The target is a bacterial multi-ubiquitin domain-containing protein.

Target sequence: MSESNVFEAEDVSAAVQAGRPVRDHGPYSVLIGDEALRFVGAVINDPIVTGSQILALARIRNAVEHQVFQILVTGRLEEISPDESVDLRAAGVEKFIVFESDSSYRMLVNDQSLEWGARQISGATLKTLAGVDVNDFDVWEIIVGGKDNLIGNKEFVDLTKPGVERFATKRFEAHIVVNAKPKIVHSRSLSYRDLVELAFPGSPHPANTVYTIDYDNGPHEFPEGSVVDGQYVHVKEGMEFYVIVSDQS

Starting nanobody, numbered sequentially along the chain: QVQLVESGGGLVQAGGSLRLSCAASGRTFSYNRLAWFRRAPGKEREFVAAIRLVSDSTYYTDSVKGRFTISRDHAKNTVSLQMNSLRPEDTAVYYCAALRRYRLLPENVDSWGQGTRVTVSA

Modelled complex:
Amino acid sequence: MSESNVFEAEDVSAAVQAGRPVRDHGPYSVLIGDEALRFVGAVINDPIVTGSQILALARIRNAVEHQVFQILVTGRLEEISPDESVDLRAAGVEKFIVFESDSSYRMLVNDQSLEWGARQISGATLKTLAGVDVNDFDVWEIIVGGKDNLIGNKEFVDLTKPGVERFATKRFEAHIVVNAKPKIVHSRSLSYRDLVELAFPGSPHPANTVYTIDYDNGPHEFPEGSVVDGQYVHVKEGMEFYVIVSDQS
Amino acid sequence: QVQLVESGGGLVQAGGSLRLSCAASGRTFSYNRLAWFRRAPGKEREFVAAIRLVSDSTYYTDSVKGRFTISRDHAKNTVSLQMNSLRPEDTAVYYCAALRRYRLLPENVDSWGQGTRVTVSA
Repeated sequence: MSESNVFEAEDVSAAVQAGRPVRDHGPYSVLIGDEALRFVGAVINDPIVTGSQILALARIRNAVEHQVFQILVTGRLEEISPDESVDLRAAGVEKFIVFESDSSYRMLVNDQSLEWGARQISGATLKTLAGVDVNDFDVWEIIVGGKDNLIGNKEFVDLTKPGVERFATKRFEAHIVVNAKPKIVHSRSLSYRDLVELAFPGSPHPANTVYTIDYDNGPHEFPEGSVVDGQYVHVKEGMEFYVIVSDQS
Repeated sequence: QVQLVESGGGLVQAGGSLRLSCAASGRTFSYNRLAWFRRAPGKEREFVAAIRLVSDSTYYTDSVKGRFTISRDHAKNTVSLQMNSLRPEDTAVYYCAALRRYRLLPENVDSWGQGTRVTVSA
């Protein structure tokens, strides 16, 4: 590559995620988001940034009613006051979040203590902070001495109650029955072909073989039905599938 | 409610040292900082030092920076204030405080301890 007077902004989030040093000189591209974790890129020339500069980049005039948090590559969230400085080259900062609030709340996510700048947090946000896929994982509120509460992606948990809320993420799983045999699946949907493989694992499945697939104990809207080639079925805990060979050519 | 109990106050000569301790017990709120405030004779409570519970990041008022050190014992759920090079103007009742608001002001404190007296003689 030839050198020139034109060069791109240093992508701070990418550098920090990759574990490479952030460039000594600007311009820098930083990510600034909200409590819904919706991030937008912004460019800043000086590697030494203040909370006030982050608020200005987010187009926020009333600094007193807003908090700036940095998200570190370690997964920690740390507040930055308006006058406080962060060196993008040294801090390990992946992203920034701006909250319209004056308080922060402590919680535990997979035994890691985190701060959050809003009164509530959604299941999807908890999974994102835990570093897991929001569709492949569930998040549970851990209830000591009781049954743990599953938190849906769009459900909110109130963090303003006394104590420290505890959350754990677990990969999604459902216990289903295929031809009277118990199976554990980690997908929220199964195709016709997936069901054939579950029913007859490791068997050849020639393209001209036709299977009849019926189920019961399905989701509320469709408690029973059939699955044909090219279709998918939504998985529910305890679903029963009946997979039989109906035609061979 | 969280209960905050301070200890370690006393009388010391200028240039001396004291170590204050604060034990947090009882029902806790989702607070994010433990701090020390002080009230000198005839004055309002003022911020001295704070520690963020998530990261152990520390903050100090300018008049104590370099002389006082706030620290935390995670196992005992205690916070300490090591006070070195004490001056007569450090004479005050020192209060442990728990907060969730980011501004380190007395009106933002969620829970106060009862206080421990520090007297620094000339």

All structures and outcomes here are computed predictions, judged at the binding interface, and none is measured.

Round 1 makes the replacements N32→T in CDR1 and S55→T in CDR2, and comes out behind the starting design in the prediction. The binder's N32 hydrogen bonds to the side chain and backbone of target S104 and rests against E115, while binder S55 only grazes target R76. The variant cannot be placed reliably, so neither threonine can be singled out.

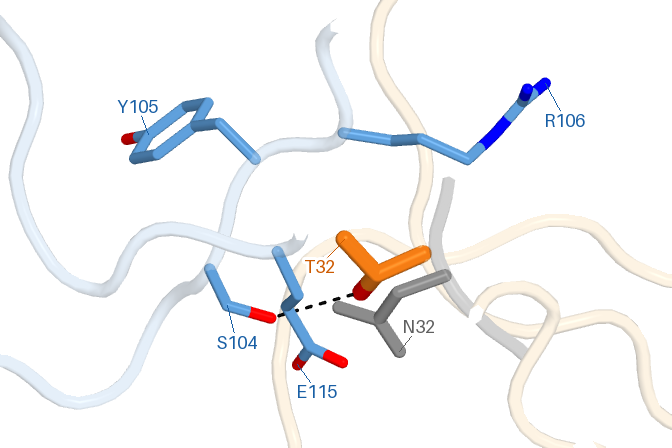
N32→T near target S104, Y105, R106 and E115, with the old side chain gray, the new one orange and the target's residues blue. The close-ups each come from a single predicted structure, whose polar contacts are dashed; the text follows the consensus of the predictions, so the two can differ.

Round 2 pairs S30→D with S55→T, and the predicted effect is negative. Binder S30 shares a backbone hydrogen bond with target G163. Aspartate could in principle keep that bond, and with the variant's position uncertain, the contacts offer no explanation.

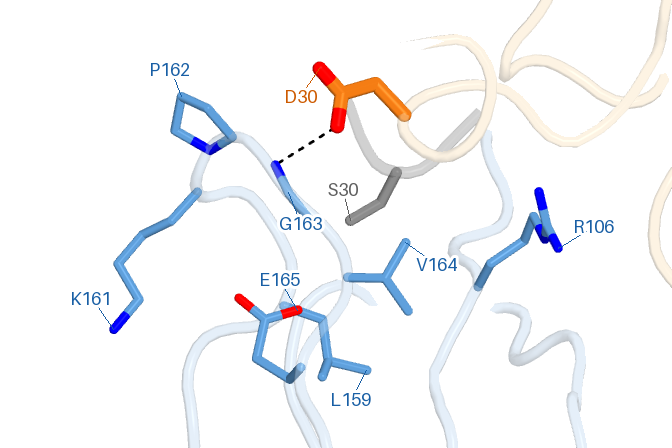
S30→D beside target R106 and the stretch from L159 to E165.

Round 3 tries R33→L and Y59→I, which the calculation disfavors. Binder R33 forms a salt bridge with target E79, and binder Y59 brushes target E79 and E84. Purely hydrophobic side chains may suit this acidic patch poorly, though there is no dependable model of the variant to check.

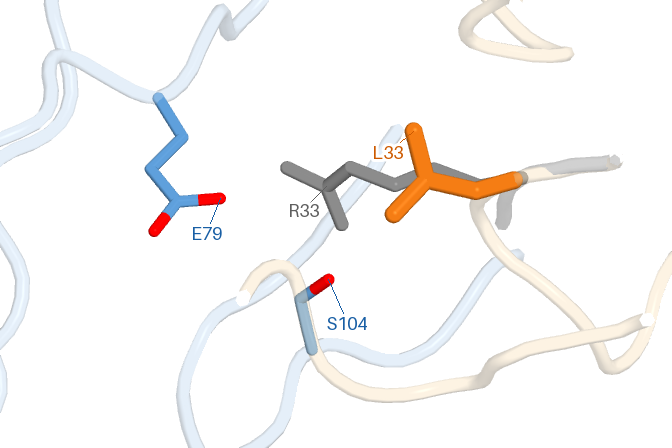
R33→L near target E79 and S104, with the variant laid onto the earlier design's pose.

In round 4, V54→T with S55→T is predicted to impair binding. The binder's V54 nestles against target R106, L114 and E115. Threonine has a similar shape but adds a hydroxyl, which may be costly to bury there. That remains a guess, since the variant finds no clear placement.

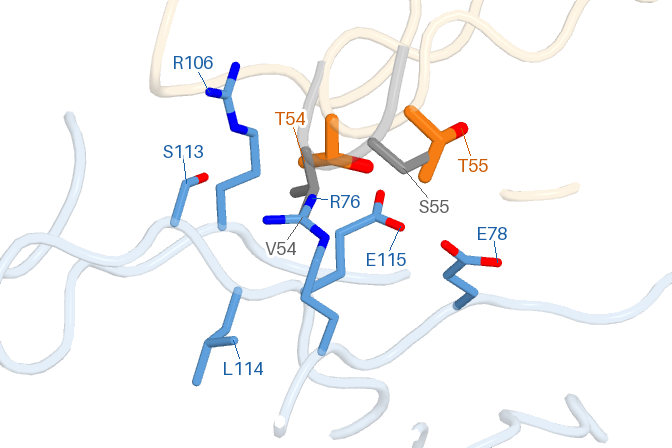
V54→T and S55→T among target R76, E78, R106, L114 and E115.

Round 5 combines F29→N, N32→T and Y102→R, and comes out ahead in the prediction, replacing the start as the running best. In CDR3, Y102 lies against target Q67 and E79. The arginine instead forms a salt bridge with target E79, touches P82 and hydrogen bonds to the backbone of A63 and H66, a natural role for a long, positive hydrogen bond donor. Binder T32 keeps a hydrogen bond to target S104 and fits against S104, Y105, R106 and E115, while binder N29 makes only glancing contact. Binder R33 also gains a salt bridge to target E115. The credit belongs to the set as a whole.

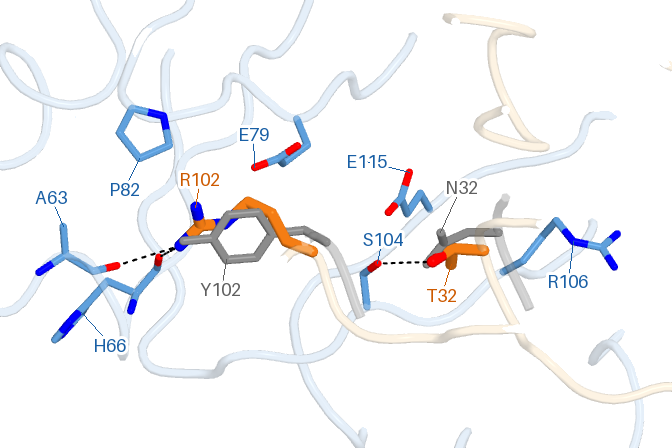
Y102→R and N32→T with target A63, H66, E79, P82, S104, R106 and E115.

Round 6 adds S30→K and R101→G to that design, and is predicted to bind far more weakly. By now binder S30 sits against target Y105 and hydrogen bonds to the backbone of R106 and L159, while binder R101 forms a salt bridge with target D102. No trustworthy complex emerges, but lysine may be too large for the serine's niche, and glycine cannot supply the charge pair.

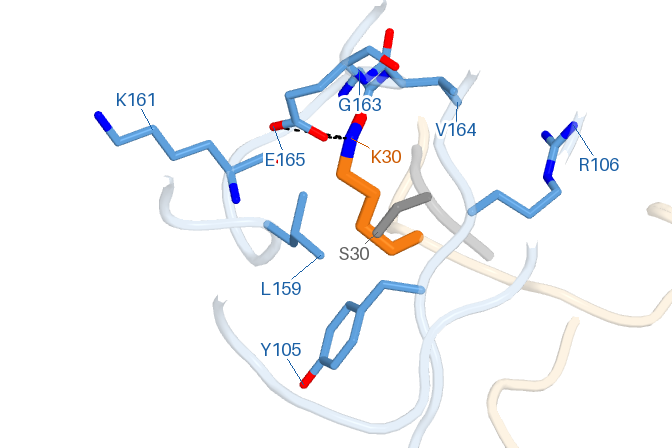
S30→K near target Y105, R106, L159 and G163.

Round 7 brings R27→Y, T32→H and R33→K, with a strongly negative predicted effect. Binder R27 leans on target P162, binder T32 fills the space by target S104 and Y105, and binder R33 bridges to target E79 and E115. A histidine ring might crowd the threonine's site, although the variant's placement is too uncertain to tell.

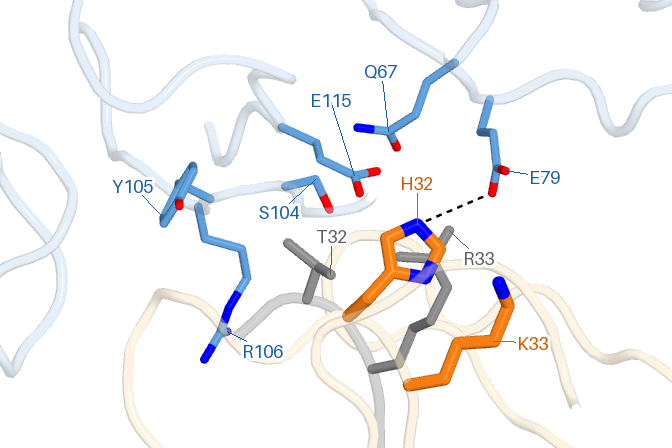
T32→H and R33→K near target E79, S104, Y105 and E115.

Round 8, Y31→F with R33→K, is favored by the calculation and becomes the running best. Binder position 31 bonds to target R106 through its backbone with either ring. K33 gives up the arginine's salt bridges and only skims target S104 and E115. Meanwhile binder R52 trades its bond to the backbone of target E79 for a salt bridge, and binder R102 gains bonds to the backbone of target V64 and D102 while releasing H66. The benefit may come from this rearrangement of neighbors.

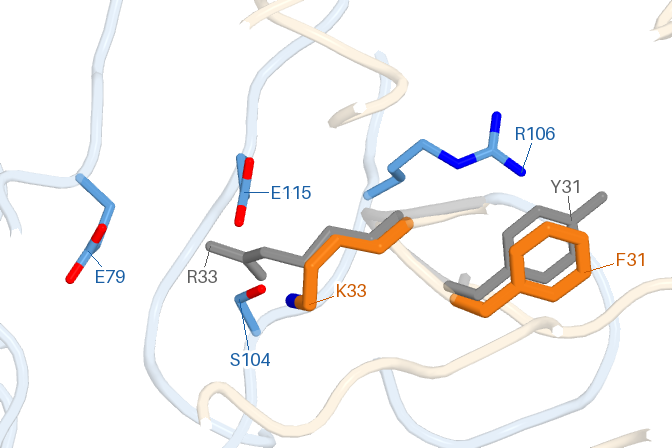
R33→K and Y31→F with target E79, S104, R106 and E115.

Round 9 tests N29→F, K33→R and R102→K, and falls far behind in the prediction. Binder F29 meets target V164, and binder R33 regains its salt bridge with target E79. Binder K102 bonds to the backbone of target A63 and H66 in place of V64. These contacts look reasonable and do not explain so large a drop.

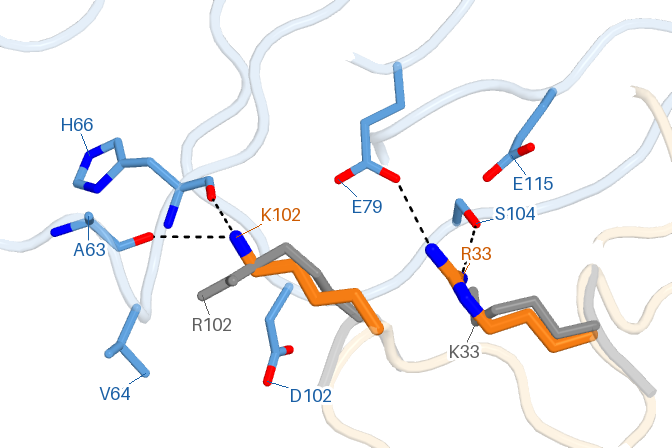
R102→K and K33→R with target A63, V64, H66, E79 and D102.

In round 10, S55→T and D110→E leave the prediction about level, and neither is kept. Serine and threonine both rest against target E78, and binder position 110 has no lasting target contact. This suggests S55→T was not the main problem earlier, though the background has changed since.

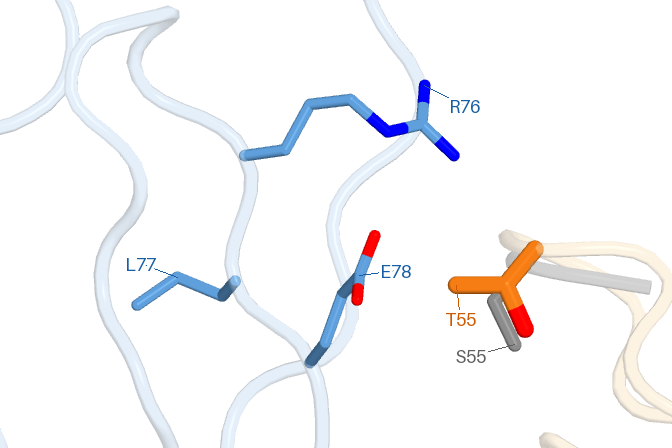
S55→T beside target R76, L77 and E78.

Round 11 introduces N29→E, S30→D and R52→K, and the calculation strongly disfavors it. Binder D30 bonds to the backbone of target G163 but loses the serine's hold on Y105, R106 and L159. Binder K52 pairs only with target E79, whereas arginine's broad guanidinium group also reaches E115. Either loss could matter.

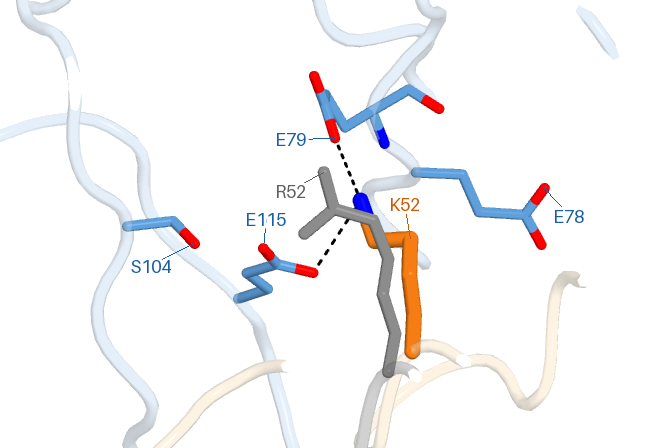
R52→K near target E78, E79, S104 and E115.

Round 12 makes R52→S and L53→K, and predicted binding is much weaker, with no reliable placement on the target. Serine cannot reproduce the salt bridges to target E79 and E115. Binder L53 lies against target R106, so a lysine there may also bring like charges together.

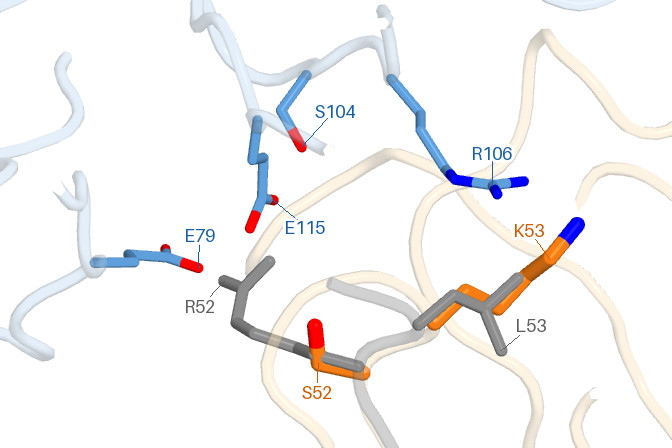
R52→S and L53→K near target E79, S104, R106 and E115.

Round 13 couples L34→M with D110→E and is predicted to improve binding, so both join the running best. Neither position holds a steady contact with the target, before or after. Since D110→E was part of a neutral pair in round 10, an indirect effect of methionine on CDR1 is plausible, but no variant isolates it.

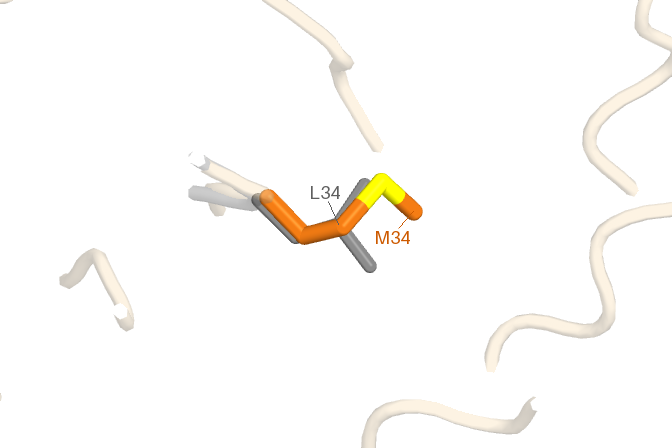
L34→M, with no target residue close enough to be drawn.

Round 14 applies N29→F, T32→N and R52→K, and comes out far behind in the prediction. Binder N32 still hydrogen bonds to target S104 but lacks threonine's contact with Y105 and R106. Binder K52 again misses target E115, and binder F29 stays peripheral. The unchanged binder S30 also loses contacts with target Y105, R106 and L159, suggesting that CDR1 sits less snugly.

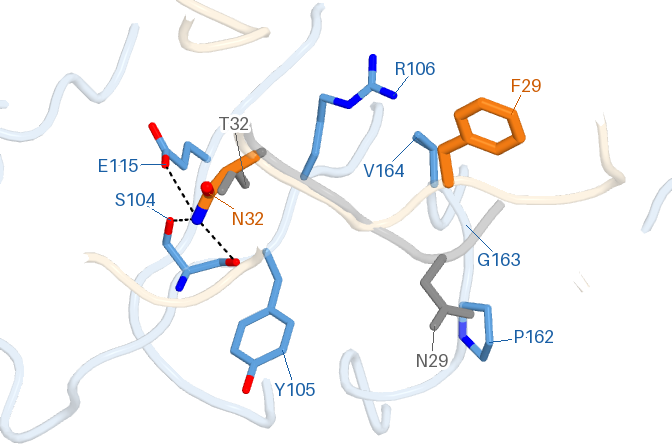
T32→N and N29→F with target S104, Y105, R106, E115 and V164.

For round 15, the replacements are T28→D, R52→G and L53→V, and the predicted effect is negative. Binder D28 keeps the backbone bond to target G163, and binder V53 still touches target R106. G52 loses the arginine's salt bridges, and binder S30 slips off target Y105 and R106. Binder K33 picks up target E79, which may be why this setback is smaller than the others involving position 52.

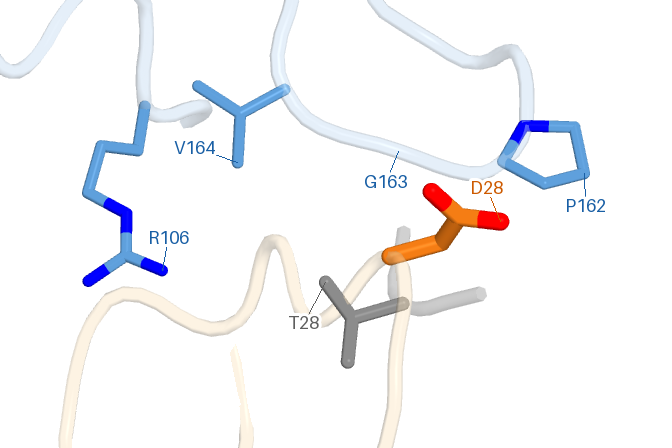
T28→D near target R106, P162, G163 and V164.

Round 16 tries T32→V, V54→S and R100→Q, which are predicted to impair binding severely. Binder V32 lacks the hydroxyl to bond with target S104. Binder S54 gains a hydrogen bond to target E115 but gives up valine's close fit against R106, S113, L114 and E115. Binder Q100 preserves the arginine's contacts with target S104 and Y105, so the other two replacements are the likelier causes.

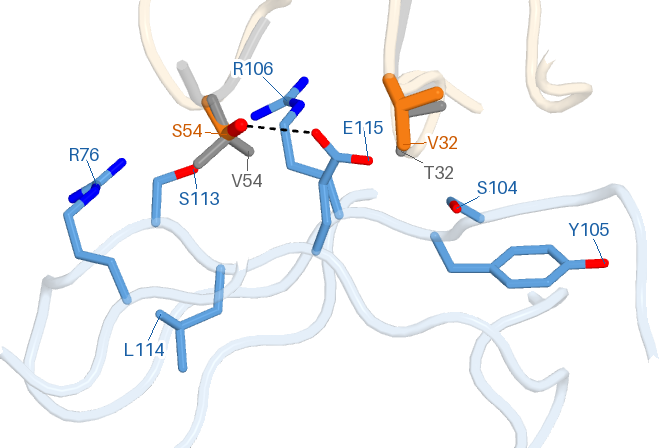
V54→S and T32→V with target S104, Y105, R106, S113, L114 and E115.

Round 17 pairs S30→W with R100→H and is heavily disfavored by the calculation. Binder H100 keeps the backbone bond to target S104 and the contact with Y105. Binder W30 loses the serine's interactions with target Y105, R106 and L159 and merely brushes S104, K161 and P162, probably because the ring is too bulky for the site.

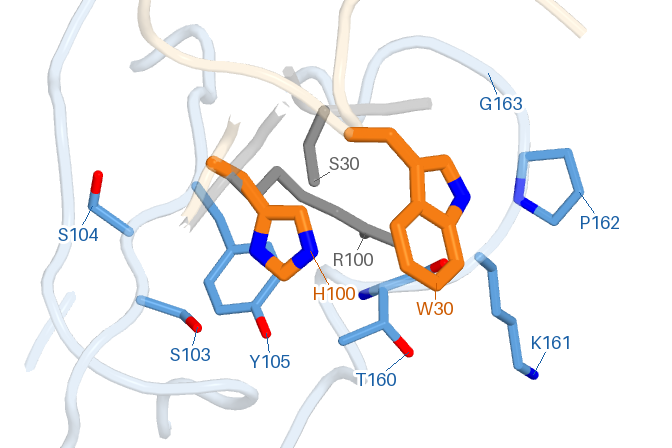
S30→W and R100→H near target S104, Y105, K161 and P162.

The best design overall is the one from round 13, carrying F29→N, Y31→F, N32→T, R33→K, L34→M, Y102→R and D110→E. It comes out far ahead of the start in the prediction, and its interface is modelled with confidence.

Final sequence: QVQLVESGGGLVQAGGSLRLSCAASGRTNSFTKMAWFRRAPGKEREFVAAIRLVSDSTYYTDSVKGRFTISRDHAKNTVSLQMNSLRPEDTAVYYCAALRRRRLLPENVESWGQGTRVTVSA

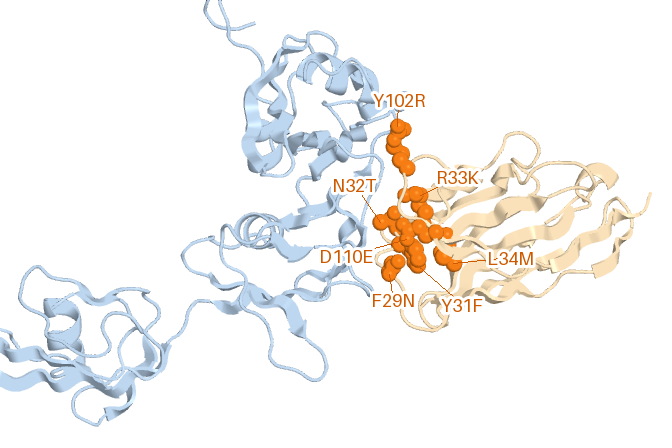
The whole final complex, with the target pale blue, the binder pale orange and the side chains that differ from the start as orange spheres.

Against this target, the predictions favor a CDR1 that lies closely along target S104, Y105 and R106, using small hydroxyl side chains: serine at binder position 30 and threonine at 32. Binder positions 28, 31 and 100 hydrogen bond through their backbones, and those bonds survive the replacements that could be modelled. In CDR2, the preference is for arginine at 52, spanning target E79 and E115, followed by hydrophobic L53 and V54 against the surface around target R106. In CDR3, it is for R101 paired with target D102, and R102 reaching the backbone of target A63 and V64.

The predictions argue against bulky or charged residues at binder position 30, giving up the threonine at 32, polar residues at 54, and swapping the arginines at 52 or 102 even for lysine. Because every round changes several residues together, these preferences for single positions remain inferences.